User: The target is the PRC barrel domain of ribosome maturation factor RimM from Frankia casuarinae.

Target sequence: VEMWWDRDLVGLRAVTTAGMLLGHVTDIIHSPAGDLLAIGGPDGGEHLVPFVRDIVPTVDPPAGRIVVDPPPGL

Starting minibinder: SRSLLDALERLVKQLGEPARRKVLELLRKIVDSDSPDEAEKHIKALRKYSPQVMYAAEHMLADARKAGGKEAFKEMKRKIKRVLGLDQ

The two are predicted to dock like this:
């Protein structure tokens, strides 16, 4: 799957592969080298992850969620 | 949607010390670099302190490499330099 509209992604729950709630997608940063997802955490913190399968293995807008496989320290 | 530079700025602002100081030191080294390869070395070193800042900087460098030429690299450094000015 390739193209999701920003409106399809903003608001989705972001959970880690371990099942922990990371937050919700707040924005997509578009750049020539690729996209990144901004994820707003429940405590107001922000996460930024490359929108690639290695980091975001699951995108499921009908289920209202994405799955993030974060590197250590995320 | 917001820019990659804005994302970098927000990520740096949310860091606590001493990670923030170390990240700012590395961002300064990126700005002072004479080549994309030199800048990349310092970008990779960011992982130890903030993988998220590293991701933002990596994408900024990748964008500059795609655009090509010395002017794109200078523009990237100019943008990063703005982040350094926030901690005056």
């Amino acid at each position: 799957v390739e193209m999701w509209w920003d409106r399809d992604l903003v608001g989705l729950r972001a959970v880690t592969t371990a099942g922990m709630l990371l937050g919700h997608v707040t924005d997509i940063i578009h750049s020539p080298a690729g996209d990144l997802l901004a994820i707003g955490g429940p405590d107001g913190g922000e996460h930024l992850v490359p929108f690639v399968r290695d980091i975001v293995p699951t995108v499921d807008p009908p289920a209202g969620r994405i799955v993030v496989d974060p590197p250590p320290g995320l | 949607s917001r820019s990659l530079l804005d994302a970098l700025e927000r990520l740096v602002k949310q860091l606590g010390e001493p990670a923030r100081r170390k990240v700012l030191e590395l961002l300064r080294k990126i700005v002072d670099s004479d080549s994309p390869d030199e800048a990349e070395k310092h970008i990779k070193a960011l992982r130890k302190y903030s993988p998220q800042v590293m991701y933002a900087a990596e994408h900024m460098l990748a964008d500059a490499r795609k655009a090509g030429g010395k002017e794109a690299f200078k523009e990237m450094k100019r943008k990063i330099k703005r982040v350094l000015g926030l901690d005056q």

Advisor: All structures and binding outcomes here are computed predictions, not measurements.

User: For the first trial, rate glutamate in place of the binder's Arg2, with aspartate in place of Ala7.

Advisor: Very harmful, most likely. Arg2 forms salt bridges with target Asp27 and Glu46, and Ala7 rests on target Leu48. The variant has no reliable pose, so repulsion between acids is only an inference. The starting design remains the incumbent.

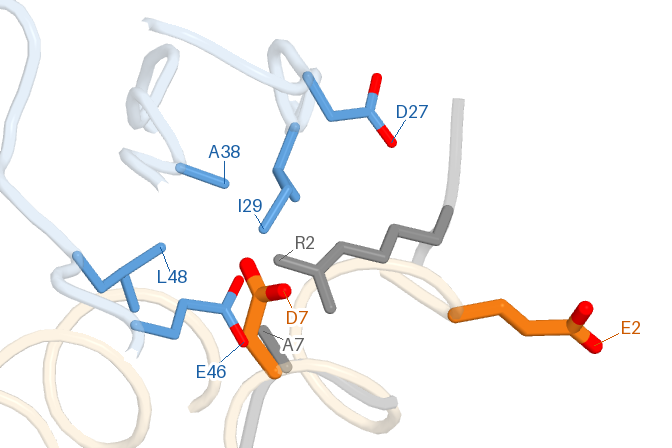
Glu2 and Asp7 overlaid on the earlier pose near target Asp27, Glu46 and Leu48, with old side chains gray, new ones orange and target residues blue. Dashes in these pictures mark polar contacts in a single prediction; only those that persist from model to model count as bonds in the text.

User: Will the target be bound less tightly with arginine in place of Gln14?

Advisor: Yes, less tightly, by prediction. Gln14 lies against target Glu46 and hydrogen-bonds to its backbone, whereas arginine only grazes target Gly44 and Glu46. Opposite charge apparently cannot replace that fit.

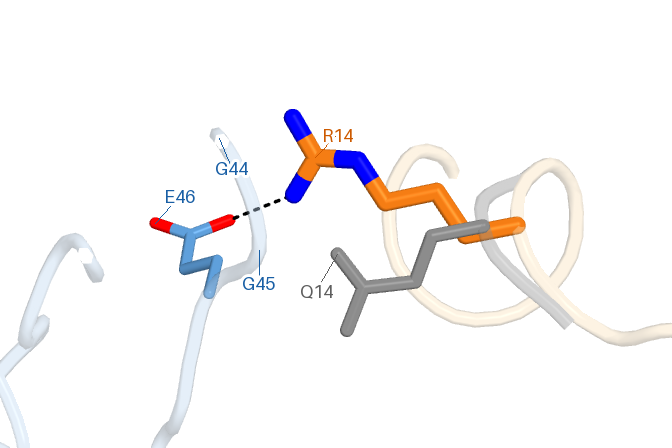
Arginine in place of Gln14, near target Gly44 and Glu46.

User: Would lysine in place of Arg2, with threonine in place of Gln14, hurt binding?

Advisor: Yes, it's predicted to hurt. Lys2 keeps the backbone hydrogen bond to target Asp27 but loses the salt bridges, and the shorter Thr14 makes no lasting contact. Either could be responsible.

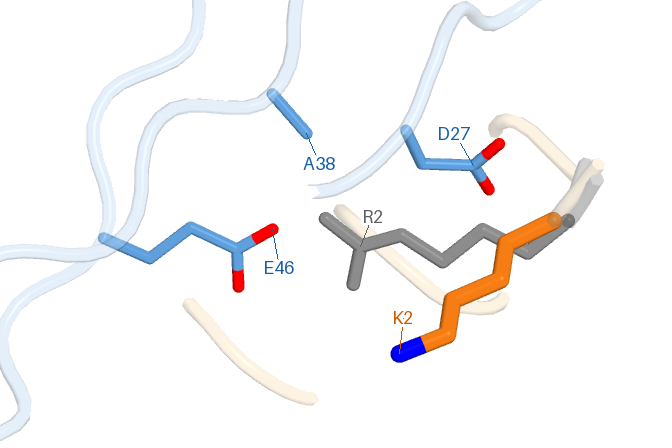
Lysine in place of Arg2, near target Asp27 and Glu46.

User: Does glutamate in place of Lys41 undermine the incumbent?

Advisor: No, it's predicted to keep pace, though it isn't adopted. Neither side chain steadily contacts the target from this spot in helix 3.

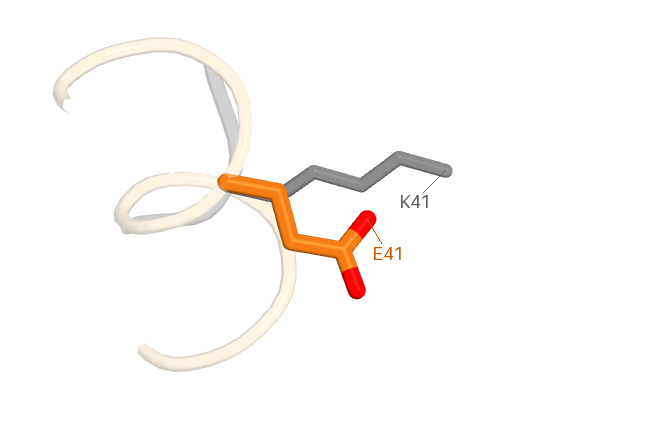
Glutamate in place of Lys41, with no target residue nearby.

User: Rate glycine in place of Ala62.

Advisor: Beneficial, most likely, and it joins the incumbent. Both residues merely brush target Ala33 from helix 4, so the contacts don't explain the gain.

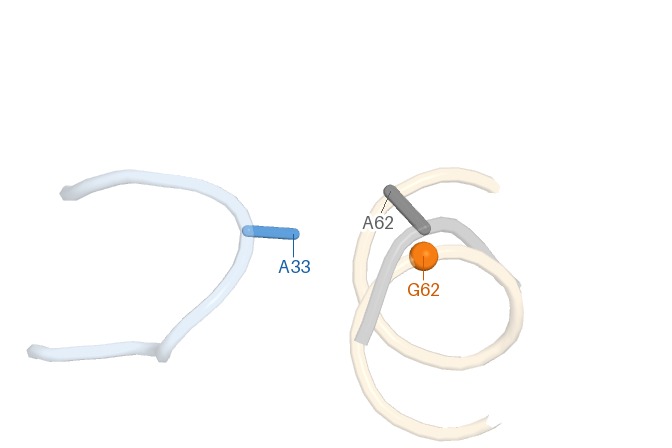
Glycine in place of Ala62, near target Ala33.

User: Will binding weaken with isoleucine in place of both Pro51 and Lys66?

Advisor: No, it's predicted to tighten, and both mutations carry forward. In helix 4, position 51 shifts from target Gly73 to target Pro71, which binder Tyr55 stops touching. Ile66, like lysine, lies against target Pro32 and Ala33. Both nonpolar patches plausibly suit isoleucine, but neither mutation can be credited alone.

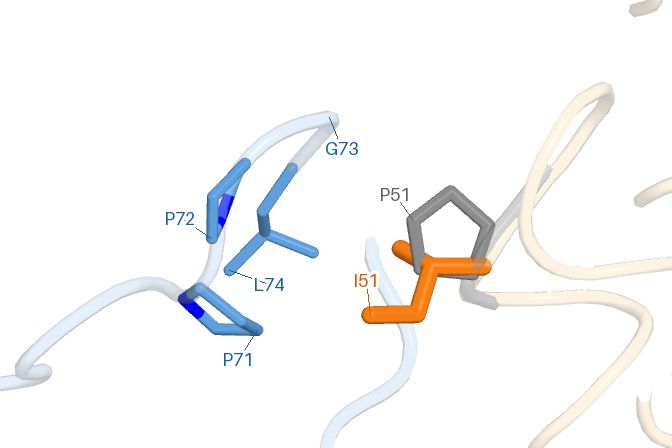
Isoleucine in place of Pro51, near target Pro71 and Gly73.

User: Would leucine in place of His59 hurt how this binder sticks?

Advisor: No, likely no real effect, and histidine stays. Leucine still meets target Ala33, Gly34 and Leu36 from helix 4, though it loses target Pro50 and helix 1 contacts shift. Histidine's polarity seems dispensable.

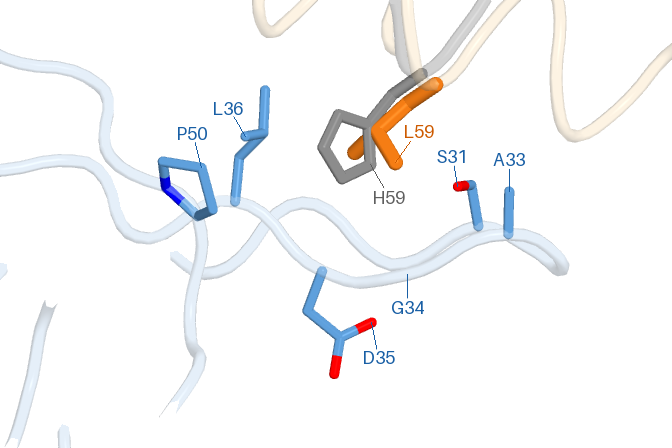
Leucine in place of His59, near target Ala33, Leu36 and Pro50.

User: Does glycine in place of His59, with glutamate in place of Ile66, undermine the incumbent?

Advisor: Yes, severely, by prediction. Glycine gives up nearly all of histidine's packing, while Glu66 keeps target Pro32 but loses target Ala33. Binder Arg2 also loses its bridge to target Asp27. Lost bulk and an acid beside a nonpolar patch may both contribute.

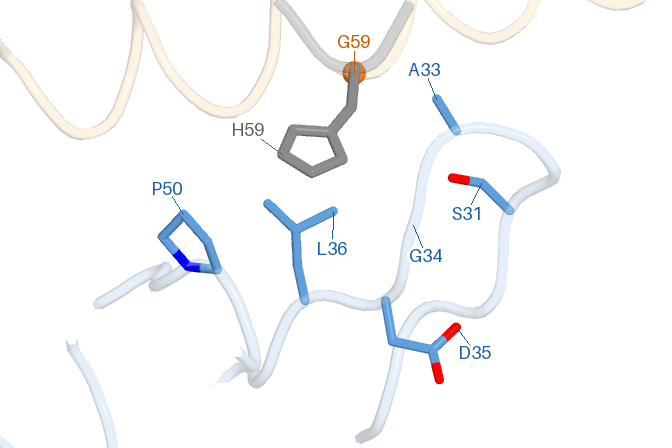
Glycine in place of His59, near target Ala33, Leu36 and Pro50.

User: Rate arginine in place of Ala7, with tyrosine in place of Gln52.

Advisor: Harmful, most likely. Arg7 bridges to target Asp27 and Glu46, but binder Ser1 and Arg2 lose hydrogen bonds, and Arg2 its bridge to target Glu46, suggesting the arginines compete. Tyr52 lies along target His47, Leu48 and Val49 without glutamine's hydrogen bond to the target's Leu48 backbone.

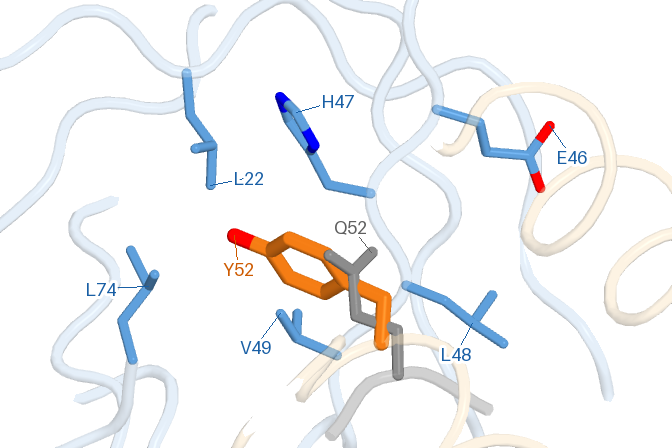
Tyrosine in place of Gln52, near target His47, Leu48 and Val49.

User: Will the target be held less tightly with lysine in place of Asp63?

Advisor: Yes, less tightly, as modelled. From helix 4, Asp63 hydrogen-bonds to target Ser31 and the target's Ala33 backbone. Lysine keeps only the contact with target Pro32, probably because its side chain cannot accept hydrogen bonds.

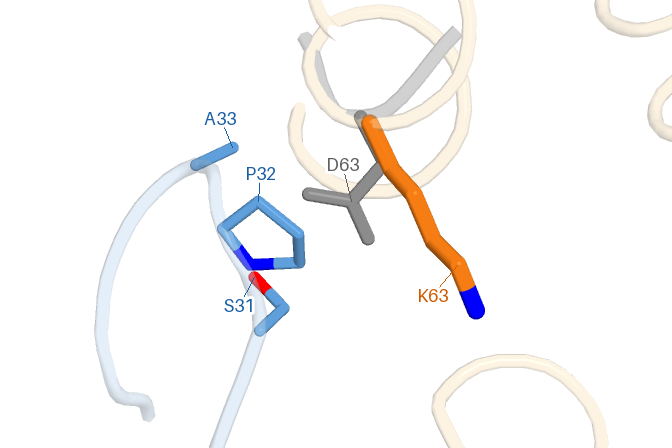
Lysine in place of Asp63, near target Ser31, Pro32 and Ala33.

User: Would phenylalanine in place of Ser1, with proline in place of Ser3, hurt binding?

Advisor: Yes, it's predicted to hurt badly. Pro3 settles against target Ile29, but position 1 loses its hydrogen bond to the target's Ile28 backbone, and Arg2 loses its hydrogen bond and salt bridges. The binder's opening loop appears dislodged.

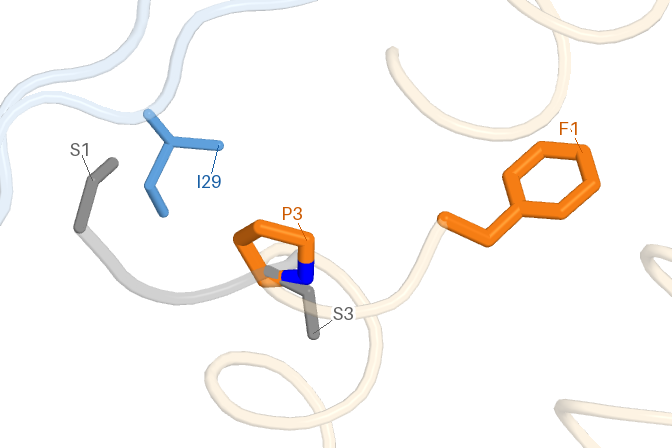
Phe1 and Pro3 near target Ile29, with the old binder overlaid on the new pose.

User: Does tyrosine in place of Ser1 undermine the incumbent?

Advisor: Yes, the predicted loss is large. Tyr1 hydrogen-bonds to target Asp27 and Glu46 and touches target Ile29 and Ala38. However, serine's bond to target Ile28 disappears, along with Arg2's backbone bond and some helix 1 packing. The ring seems to gain contacts by displacing better ones.

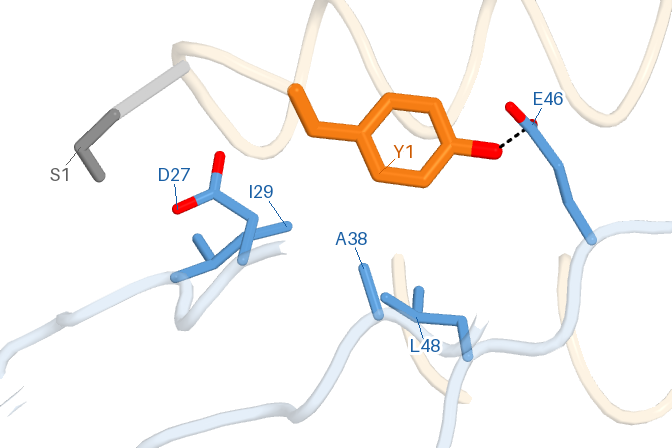
Tyrosine in place of Ser1 near target Asp27, Ile29 and Glu46, with the old binder overlaid on the new pose.

User: Rate alanine in place of Leu4, with valine in place of Ile66.

Advisor: Very harmful, most likely. Ala4, in helix 1, scarcely reaches target Ile29, where leucine rests. Val66 loses target Ala33, and binder His59 rearranges its contacts. Both mutations trim nonpolar packing, and their effects can't be separated.

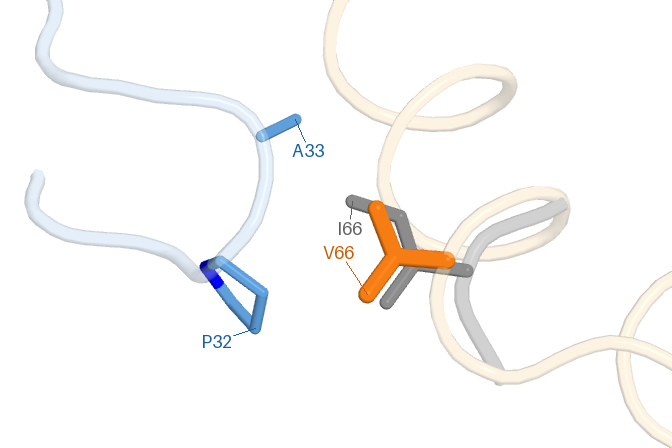
Valine in place of Ile66, near target Pro32 and Ala33.

User: Will binding weaken with serine in place of Gln52?

Advisor: No, it's predicted to tighten, making this the incumbent. Serine keeps the hydrogen bond to the target's Leu48 backbone and sits against that residue instead of target His47 and Leu74. Binder Leu11 gains target Glu46, while binder Ala7 leaves target Leu48. A shorter side chain may make the bond with less crowding.

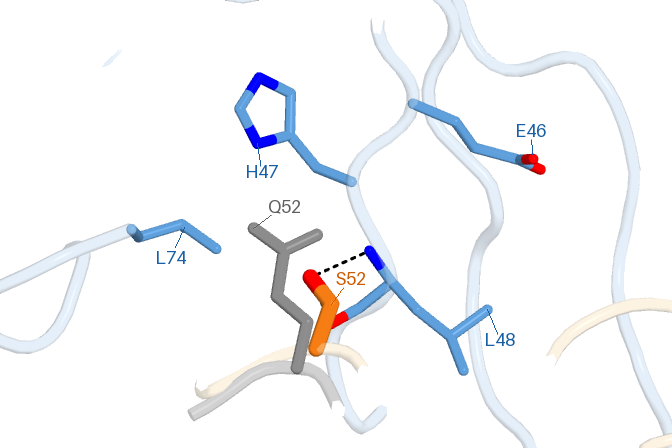
Serine in place of Gln52, near target His47, Leu48 and Leu74.

User: Would lysine in place of Ser1, with leucine in place of His59, hurt binding?

Advisor: Yes, it's expected to hurt. Lys1 loses the bond to target Ile28, and Leu59 again loses target Pro50. Since leucine alone is about neutral in an earlier incumbent, lysine is the likelier cause.

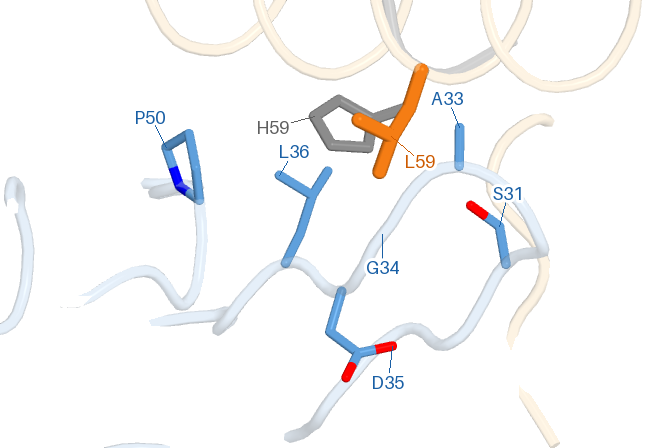
Leucine in place of His59, near target Gly34, Leu36 and Pro50.

User: Does arginine in place of Ile66 undermine the incumbent?

Advisor: No, it's predicted to keep pace, and isoleucine stays. Arginine still covers target Pro32 and Ala33, presumably with its long carbon stem. An added hydrogen bond to the target's Pro32 backbone brings no evident gain.

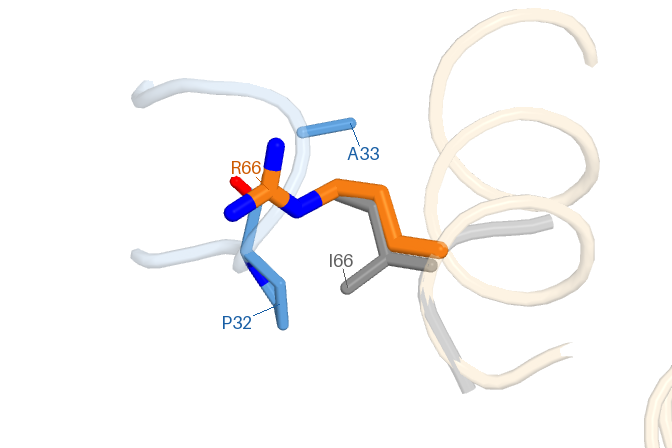
Arginine in place of Ile66, near target Pro32 and Ala33.

User: Rate threonine in place of Ile51, with glutamine in place of Tyr55.

Advisor: Very harmful, most likely. Thr51 trades contact with target Pro71 for a hydrogen bond to the target's Gly73 backbone. Binder Tyr55 covers target Val49, Pro50 and Ile55, of which glutamine keeps only the proline. Smaller polar side chains probably suit this hydrophobic surface poorly.

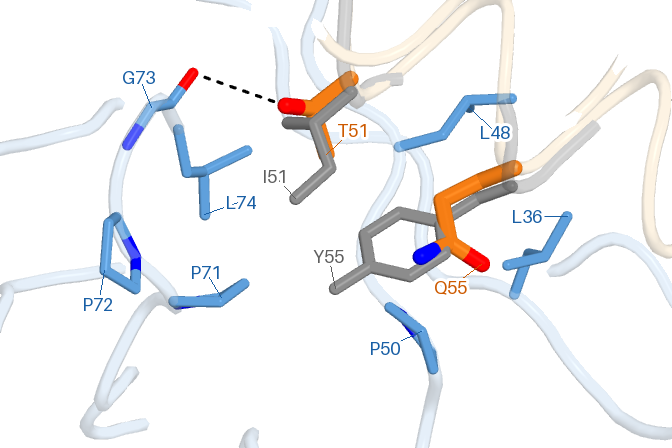
Thr51 and Gln55 in place of Ile51 and Tyr55, near target Pro50, Pro71 and Gly73.

User: Which design is best overall?

Advisor: The incumbent carrying Ile51, Ser52, Gly62 and Ile66, which is predicted to bind far better than the start, with a confidently modelled interface.

Its sequence: SRSLLDALERLVKQLGEPARRKVLELLRKIVDSDSPDEAEKHIKALRKYSISVMYAAEHMLGDARIAGGKEAFKEMKRKIKRVLGLDQ

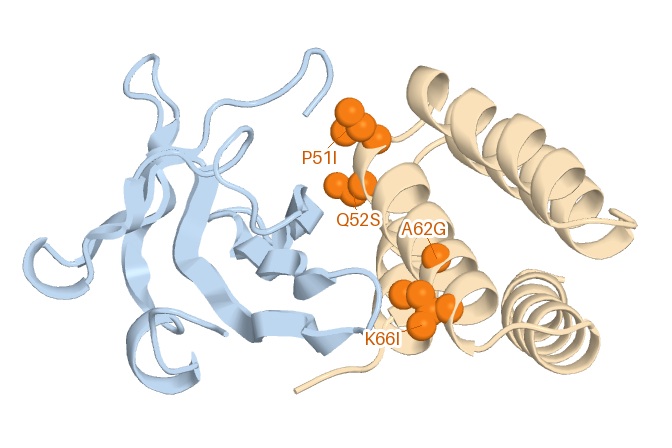
The final complex, with the target pale blue, the binder pale orange and mutated side chains as orange spheres.

User: What does this target want from a binder?

Advisor: At the binder's start, the predictions favor small, polar Ser1 bonding to the target's Ile28 backbone, and Arg2 pairing with target Asp27 and Glu46. In helix 1, they favor hydrophobic Leu4 on target Ile29 and Gln14 bonding to the target's Glu46 backbone. Binder Arg10 and Leu11 also make contact but are untested.

In helix 4, they favor hydrophobic Ile51 and aromatic Tyr55 on the target's nonpolar surface, with a short hydrogen-bonding residue at 52. Around the target's Ser31 to Gly34 stretch, they favor histidine or leucine at 59, glycine at 62, aspartate as an acceptor at 63, and isoleucine or arginine at 66.

They disfavor bulk at 1, arginine at 14 and lysine at 63. Paired mutations also argue, less specifically, against acids at 2, 7 and 66, a competing arginine at 7, and smaller side chains at 4, 51, 55 and 66 or none at 59.